The target is a bacterial protein containing a DUF6194 domain, a domain of unknown function.

Target sequence: MTEDDITQHIIDMLGGGHFQVADDNTFFFHGADNKFPFATIVTKDHESDNASKLDRPGVFRLNIGVGKESFRALFGEQEPAGIDYAALDRLMPHPVYGKMHWVSVINPSDRTFETVKPLIAEAHNLAAARDKTR

The starting design is an 85-residue minibinder: MKETEEEKKAFFKYYDKVEEAETEEEAEEVFNNLSEEEKKLVKRYFYIAFILPGAAHFQYMPDENVKAEVFEELYDEAKEEMENQ

The two are predicted to dock like this:
Amino acid sequence: MTEDDITQHIIDMLGGGHFQVADDNTFFFHGADNKFPFATIVTKDHESDNASKLDRPGVFRLNIGVGKESFRALFGEQEPAGIDYAALDRLMPHPVYGKMHWVSVINPSDRTFETVKPLIAEAHNLAAARDKTR
Amino acid sequence: MKETEEEKKAFFKYYDKVEEAETEEEAEEVFNNLSEEEKKLVKRYFYIAFILPGAAHFQYMPDENVKAEVFEELYDEAKEEMENQ
């Protein structure tokens, strides 16, 4: 899966491109929300988020805000230990925001992305449900 | 821009209490009961972690929508404070 392939999939899910690009990162929003993305694609290390070693050519990390139950189903109730946060094609807790149920995958294969699609849909539905209470 | 460990600790302590809140009013009181120093630490971490380009972002659970307004207010306050310095 390329970055463009993933972006196109998410845009198709959104019904026409509620996303923003800033500093080479892509932020996907539900509805008119411009504060709390449900998914992001990041391509660089940041001072506060550098465990994935994203400053490698062609490397990007897809991040997805899933629900607590899905996060626990993926990773268990114990805080994971010994994670290689720079590994490609491996679904893992977000290196910084795993506590907030964000998951990450670096350069997912087609097979891995098929398992990630339901998580993207869930994150979008959580954002949609939040907007309905406003 | 990079957070301090003190800022990160203050934010996650605040976040844990907000997650335990059962009503919007209870969630609002978590922030309101912080000292002014703690409020600054929480707002600075929130800005660095969730507002700056290139930062990671987070999402709520739908059954946690009682907290949505609290975090939208925090977003606006943190952005205002950090960008008007």
């Amino acid at each position: 899966m390329t970055e463009d392939d993933i972006t196109q999939h998410i845009i198709d899910m959104l019904g026409g491109g509620h996303f923003q690009v800033a500093d080479d990162n892509t932020f996907f929003f539900h509805g008119a929300d411009n504060k709390f993305p449900f998914a992001t694609i990041v391509t660089k290390d940041h001072e506060s988020d550098n465990a994935s070693k994203l400053d490698r050519p062609g490397v990007f990390r897809l991040n997805i805000g899933v629900g607590k139950e899905s996060f626990r189903a993926l990773f268990g109730e114990q805080e994971p230990a010994g994670i290689d946060y720079a590994a490609l094609d491996r679904l893992m807790p977000h290196p910084v925001y795993g506590k907030m149920h964000w998951v990450s995958v670096i350069n997912p294969s087609d097979r891995t992305f098929e398992t990630v699609k339901p998580l993207i849909a869930e994150a979008h539905n959580l954002a949609a449900a939040r907007d309905k209470t406003r | 821009m990079k957070e301090t460990e003190e800022e990160k600790k203050a934010f996650f302590k605040y976040y844990d209490k907000v997650e335990e809140a059962e009503t919007e009013e209870e969630a609002e009181e978590v922030f309101n009961n912080l000292s002014e120093e703690e409020k600054k630490l929480v707002k600075r971490y929130f800005y660095i972690a969730f507002i700056l380009p290139g930062a990671a972002h987070f999402q709520y659970m739908p059954d946690e929508n009682v907290k949505a307004e609290v975090f939208e207010e925090l977003y606006d306050e943190a952005k205002e404070e950090m960008e008007n310095q």

The site combines strand residues such as T40 and W102, a helical face bearing L126 and R130, and loops that present K35, F36, Y97, K99 and M100. The binder meets it with several helices and the loop between helices 3 and 4. All structures and binding effects described here are computed, and none has been measured.

## Variant 1: Q59F and Y75K

Binder Q59 lies in the loop against target F38, G65 and W102, while Y75 in helix 4 rests on target K35 and F36. Predicted binding is far weaker, and the model cannot place the binder reliably. Phenylalanine may crowd the space around position 59, or the new lysine may repel target K35.

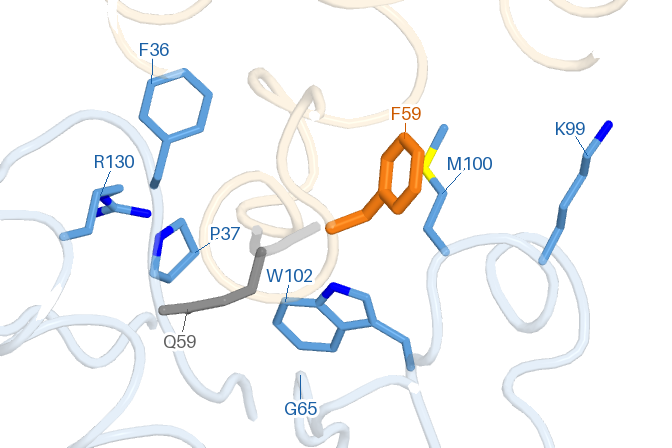
Q59F laid onto the earlier design's pose near target G65 and W102, with the old side chain gray, the new one orange and target residues blue. In every panel, a dashed line is a polar contact in that particular model; the discussion ignores those that don't recur across predictions.

## Variant 2: E19Q, Y60H and N65L

E19 in helix 1 grazes target K68, and in the loop Y60 meets target R130 and N65 meets target T133. The variant ranks worse. L65 reaches target R130 and T133, but Q19 has no stable partner, H60 only brushes target L126, and binder H57 stops resting on target W102. The smaller ring at position 60 may be part of the cost.

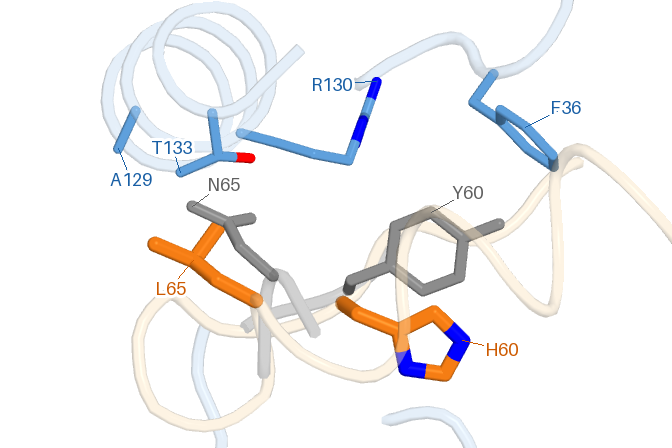
Y60H and N65L with target F36, A129, R130 and T133.

## Variant 3: F11R, H57Y and Y60V

F11 in helix 1 touches target M100, and Y60 leans on target R130. Loop residue H57 sits against target T40 and W102, with a backbone hydrogen bond to the latter. Predicted affinity is much lower, with no dependable placement. Tyrosine may be too large at position 57, but the other replacements also remove aromatic contacts.

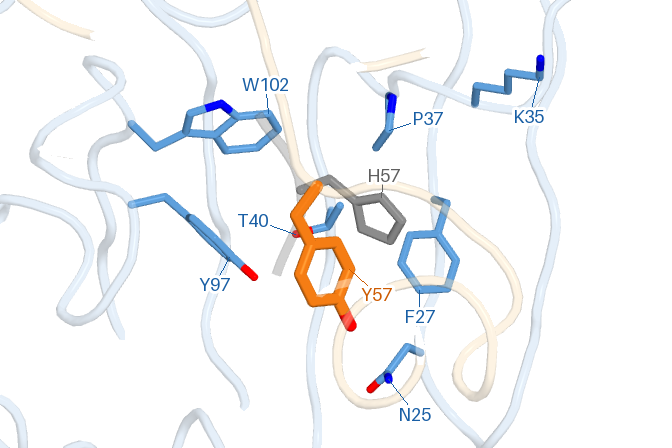
H57Y with target F27, T40, Y97 and W102.

## Variant 4: E3F and N65Q

Near the binder's N-terminus, E3 hydrogen-bonds to target S48, while N65 touches target T133. The modelled interaction gets much weaker and its geometry becomes uncertain. Phenylalanine cannot make that hydrogen bond, though the contacts hardly explain so large a drop.

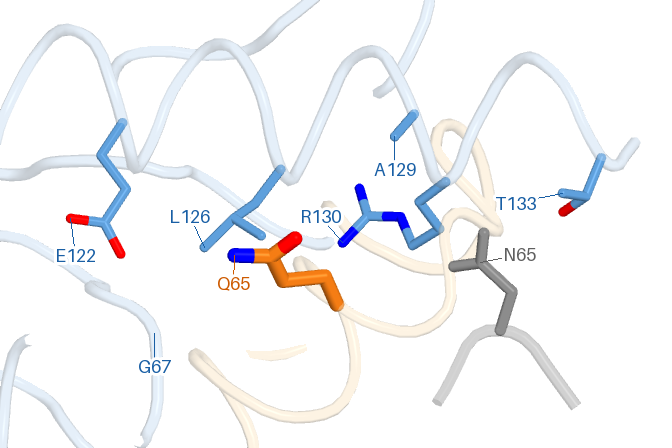
N65Q laid onto the earlier design's pose near target A129, R130 and T133.

## Variant 5: P62W and F71R

Loop residue P62 fits against target L126 and A129, and F71 in helix 4 skims target F36. This is a far poorer predicted binder, without a trustworthy docking position. Losing proline may loosen the loop, and arginine brings charge beside a nonpolar ring.

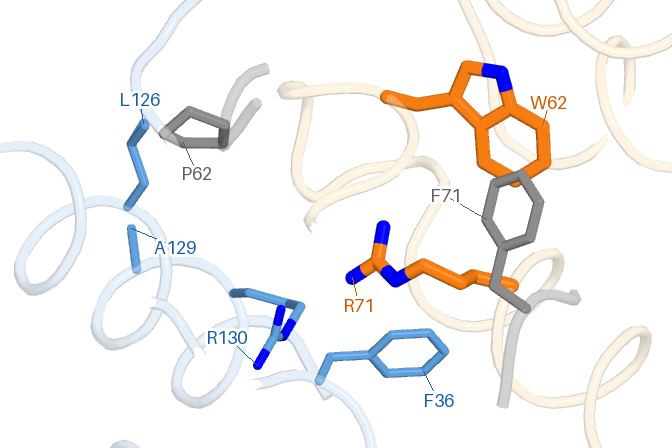
F71R and P62W with target F36, L126, A129 and R130.

## Variant 6: F71N and Y75R

Both original rings project from helix 4, F71 lightly touching target F36 and Y75 covering target K35 and F36. The variant ranks far worse, and no convincing complex forms. Polar side chains here probably shelter target F36 poorly, and arginine adds positive charge near target K35.

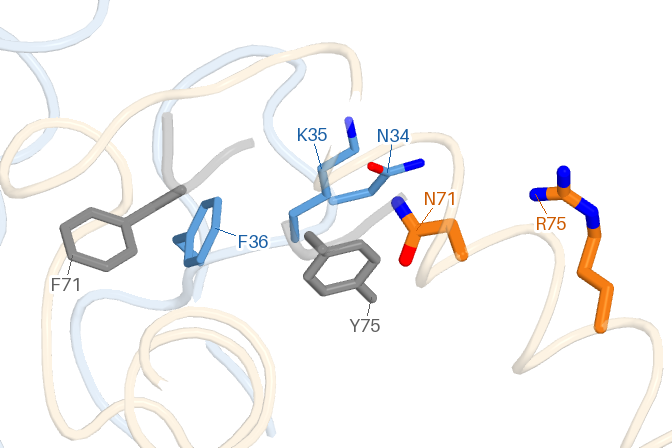
Y75R and F71N laid onto the earlier design's pose near target N34, K35 and F36.

## Variant 7: E3A, I48V and E72R

E3 hydrogen-bonds to target S48, which I48 in helix 3 just reaches. E72 in helix 4 touches target F36 and forms a salt bridge with target R134. Predicted binding is weaker. A3 and V48 make no lasting contact, and binder M61 leaves target K68. R72 keeps target F36 and pairs with target D33, but that bridge apparently does not repay the losses.

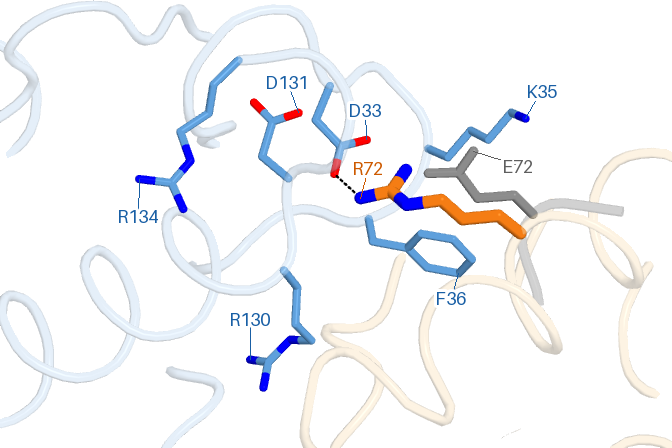
E72R with target D33, F36, R130 and R134.

## Variant 8: F12I and Y60E

F12 in helix 1 lies on target K99 and M100, and Y60 lies on target R130. Predicted affinity falls steeply, leaving the binder's position unresolved. Glutamate could in principle pair with arginine, but it may be no substitute for a broad ring. F12I could also contribute.

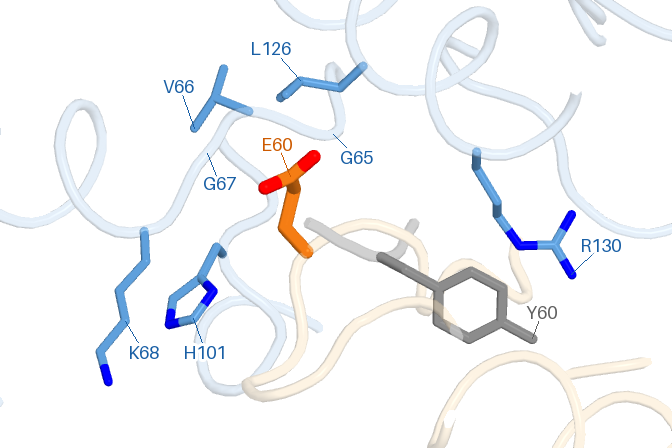
Y60E with target K68, L126 and R130.

## Variant 9: Y15F, P62F and N65Y

Y15 in helix 1 contacts target M100, P62 contacts target L126 and A129, and N65 contacts target T133. The variant ranks worse, and its placement is unreliable. Y15F removes only a hydroxyl, so the bulky new rings facing the target helix are the likelier cause.

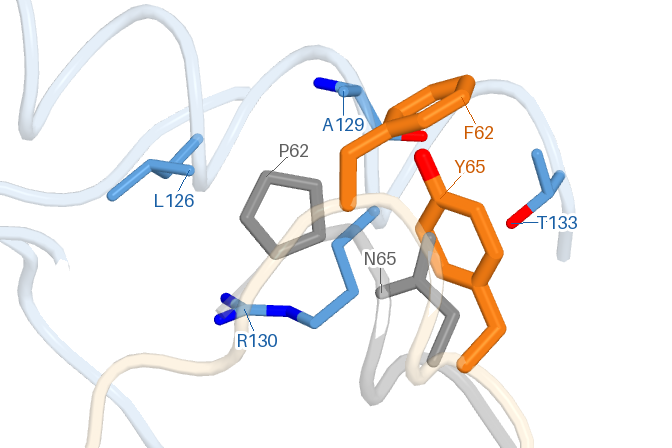
N65Y and P62F with target L126, A129, R130 and T133.

## Variant 10: F58L and A68F

Loop residue F58 touches target F36 and M100, while A68 in helix 4 scarcely reaches target R130. The modelled interaction gets stronger, and this becomes the working design. L58 keeps both partners, and F68 settles against target F36 and R130. Binder E64 gains target K68 as N65 loses target T133. The new ring plausibly fills empty space, perhaps with leucine making room.

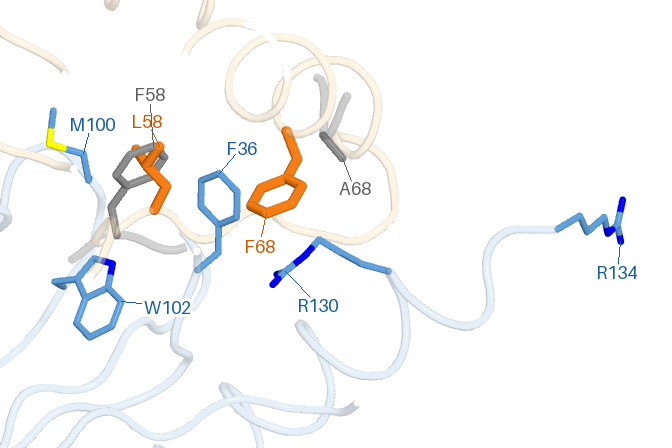
F58L and A68F with target F36, M100 and R130.

## Variant 11: E3Q and E64K

E3 hydrogen-bonds to target S48, and loop residue E64 forms a salt bridge with target K68. Predicted affinity is lower than for the working design. Neither new residue holds a contact, and binder K2 no longer rests on target E47. Reversing the charge opposite a lysine is a likely cost.

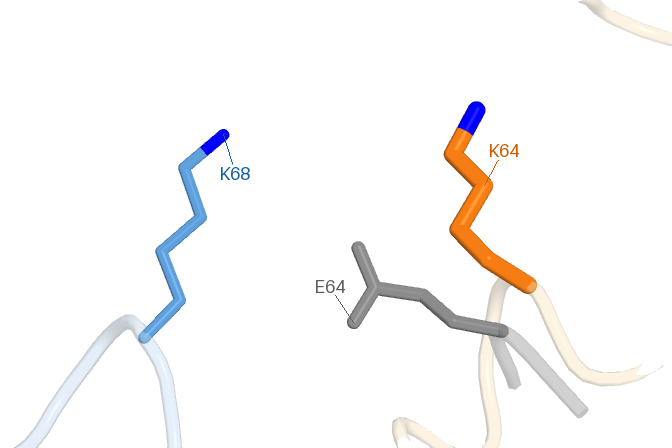
E64K with target K68.

## Variant 12: F12D and A55G

F12 covers target K99 and M100, and A55 in the loop sits against target F27 and P37. The result is a better predicted binder, so both replacements carry forward. D12 only grazes target K99, G55 lightly touches target F27, K35 and P37, and binder E72 gains a salt bridge with target K35. Aspartate may suit the nearby lysine, and glycine may let the loop settle. The ring at position 12 appears dispensable, which casts more suspicion on Y60E in variant 8.

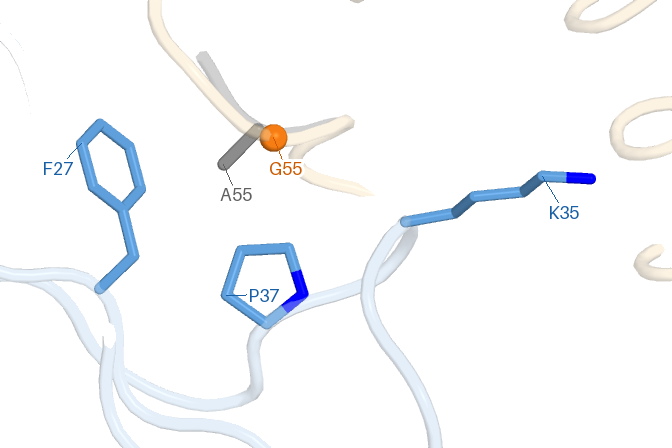
A55G with target F27, K35 and P37.

## Variant 13: G55L and H57W

G55 skims target F27, K35 and P37, while H57 nestles among target T40, Y97 and W102. Predicted binding is much weaker. L55 reaches target F27, T40 and Y97, but W57 retains only target W102, without the backbone hydrogen bond. Binder A56 also loses its backbone bond to target K35. Despite some new contacts elsewhere, the added bulk seems to displace the loop.

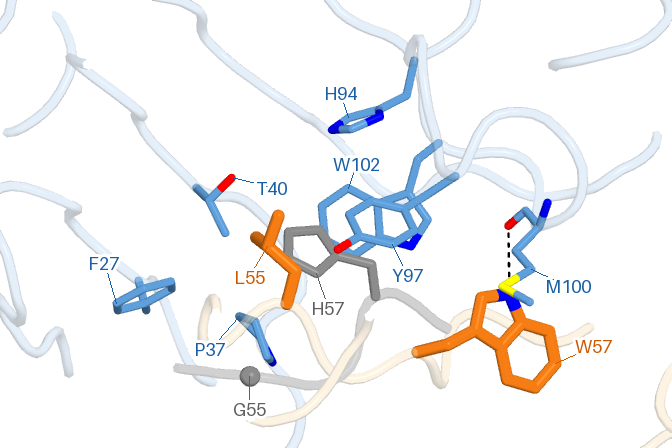
H57W and G55L with target F27, T40, Y97 and W102.

## Variant 14: Y75F and D76L

In helix 4, Y75 rests on target K35 and D76 forms a salt bridge with it. The variant ranks far worse, with no credible bound arrangement. Removing both the hydroxyl and the negative charge probably leaves that lysine poorly matched.

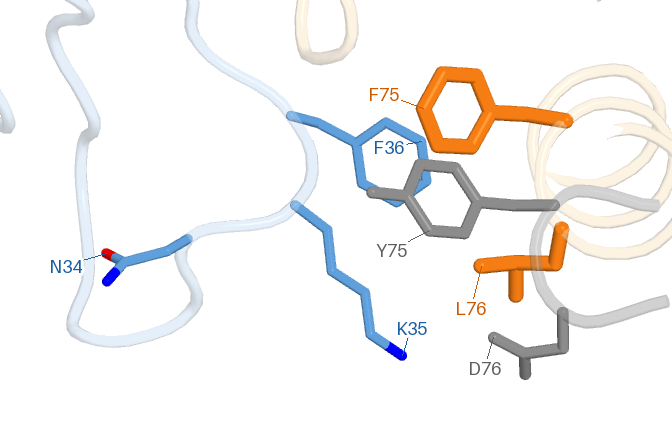
Y75F and D76L with target N34, K35 and F36.

## Variant 15: F11Y and I48L

F11 now only brushes target M100, and I48 is similarly marginal at target S48. Although both replacements are conservative, the modelled interaction gets far weaker. Y11 still skims target M100 and L48 has no stable contact, but the whole binder shifts, with A56 losing target K35 and F36 and H57 leaving target T40. Local contacts do not explain this; the binder's internal packing may have changed.

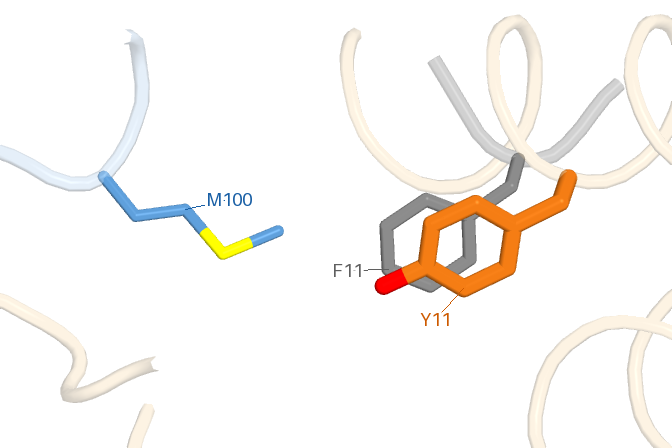
F11Y with target M100.

## Variant 16: A49V, M61E and V66D

A49 in helix 3 makes a backbone hydrogen bond to target Y97. In the loop, M61 touches target G67, K68 and L126, and binder V66 has no regular partner. Predicted affinity is higher, and all three replacements join the working design. V49 keeps its bond and also lies against target Y97. E61 gives up target L126 but hydrogen-bonds to the backbone of target K68, while D66 grazes target T133. Binder E19 gains a salt bridge with target K68, and E72 loses its bridge to target K35. Closer packing and better polar pairing may both contribute.

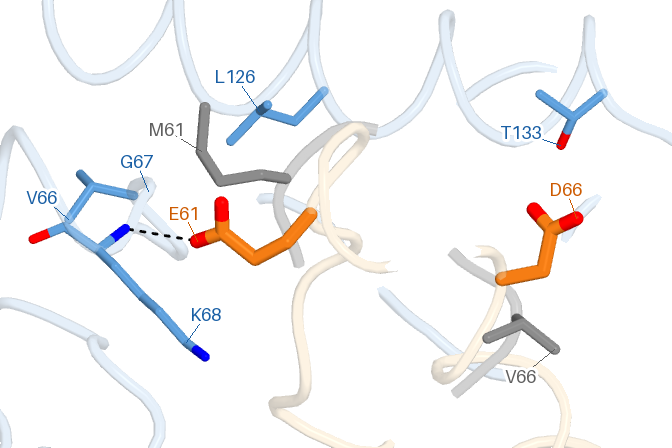
M61E and V66D with target G67, K68, L126 and T133.

## Variant 17: K2R and P53F

Binder K2 rests on target E47 and hydrogen-bonds to its backbone, while loop residue P53 lightly touches target A22, F27 and Y97. This is a much poorer predicted binder. R2 only brushes target E47, F53 meets target H46 instead of proline's partners, and binder Q59 gains a hydrogen bond to target R130. Losing the N-terminal bond or proline's restraint on the loop could be responsible.

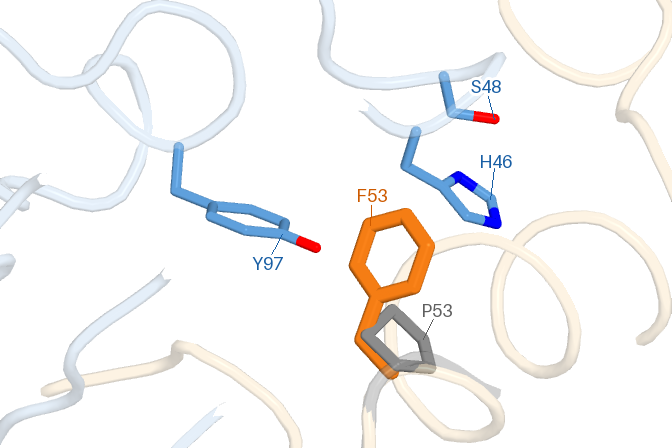
P53F with target H46, S48 and Y97.

## What the target wants

The best design is variant 16, which carries F12D, A49V, A55G, F58L, M61E, V66D and A68F. It ranks far better than the start, and its interface is predicted with confidence.

Final sequence: MKETEEEKKAFDKYYDKVEEAETEEEAEEVFNNLSEEEKKLVKRYFYIVFILPGGAHLQYEPDENDKFEVFEELYDEAKEEMENQ

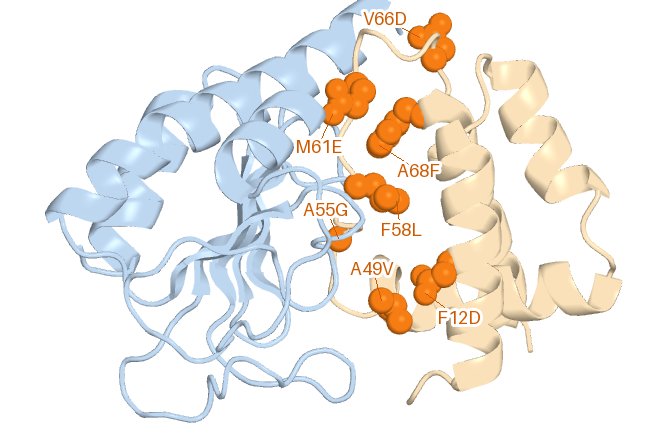
The final complex, with the target pale blue, the binder pale orange and the side chains that differ from the start as orange spheres.

Because replacements always came in groups, preferences at single positions remain inferences. The predictions favor a closely fitting binder loop: a small residue at 55, A56 bonded to the backbone of target K35, H57 against target T40 and W102, and Q59 hydrogen-bonding to the backbone of target G65 and A123. Binder Y60 supplies a ring for target R130, and P62 a compact contact with target L126.

They also favor nonpolar cover, with binder L58, F68, F71 and Y75 around target F36, and Y15, V49 and F50 over the target's Y97 and M100 patch. Acidic binder residues suit the basic rim: D16 for target K99, E19, E61 and E64 for target K68, E72 for target R130 and R134, and D76 for target K35. At the N-terminus, binder K2 and E3 provide hydrogen bonds to target E47 and S48.

The predictions argue against extra bulk at binder positions 55, 57, 59 and 62, replacing P53 or Y60, and putting positive charge at 64, 71, 72 or 75. Even conservative replacements at lightly contacting positions such as 11 and 48 call for caution.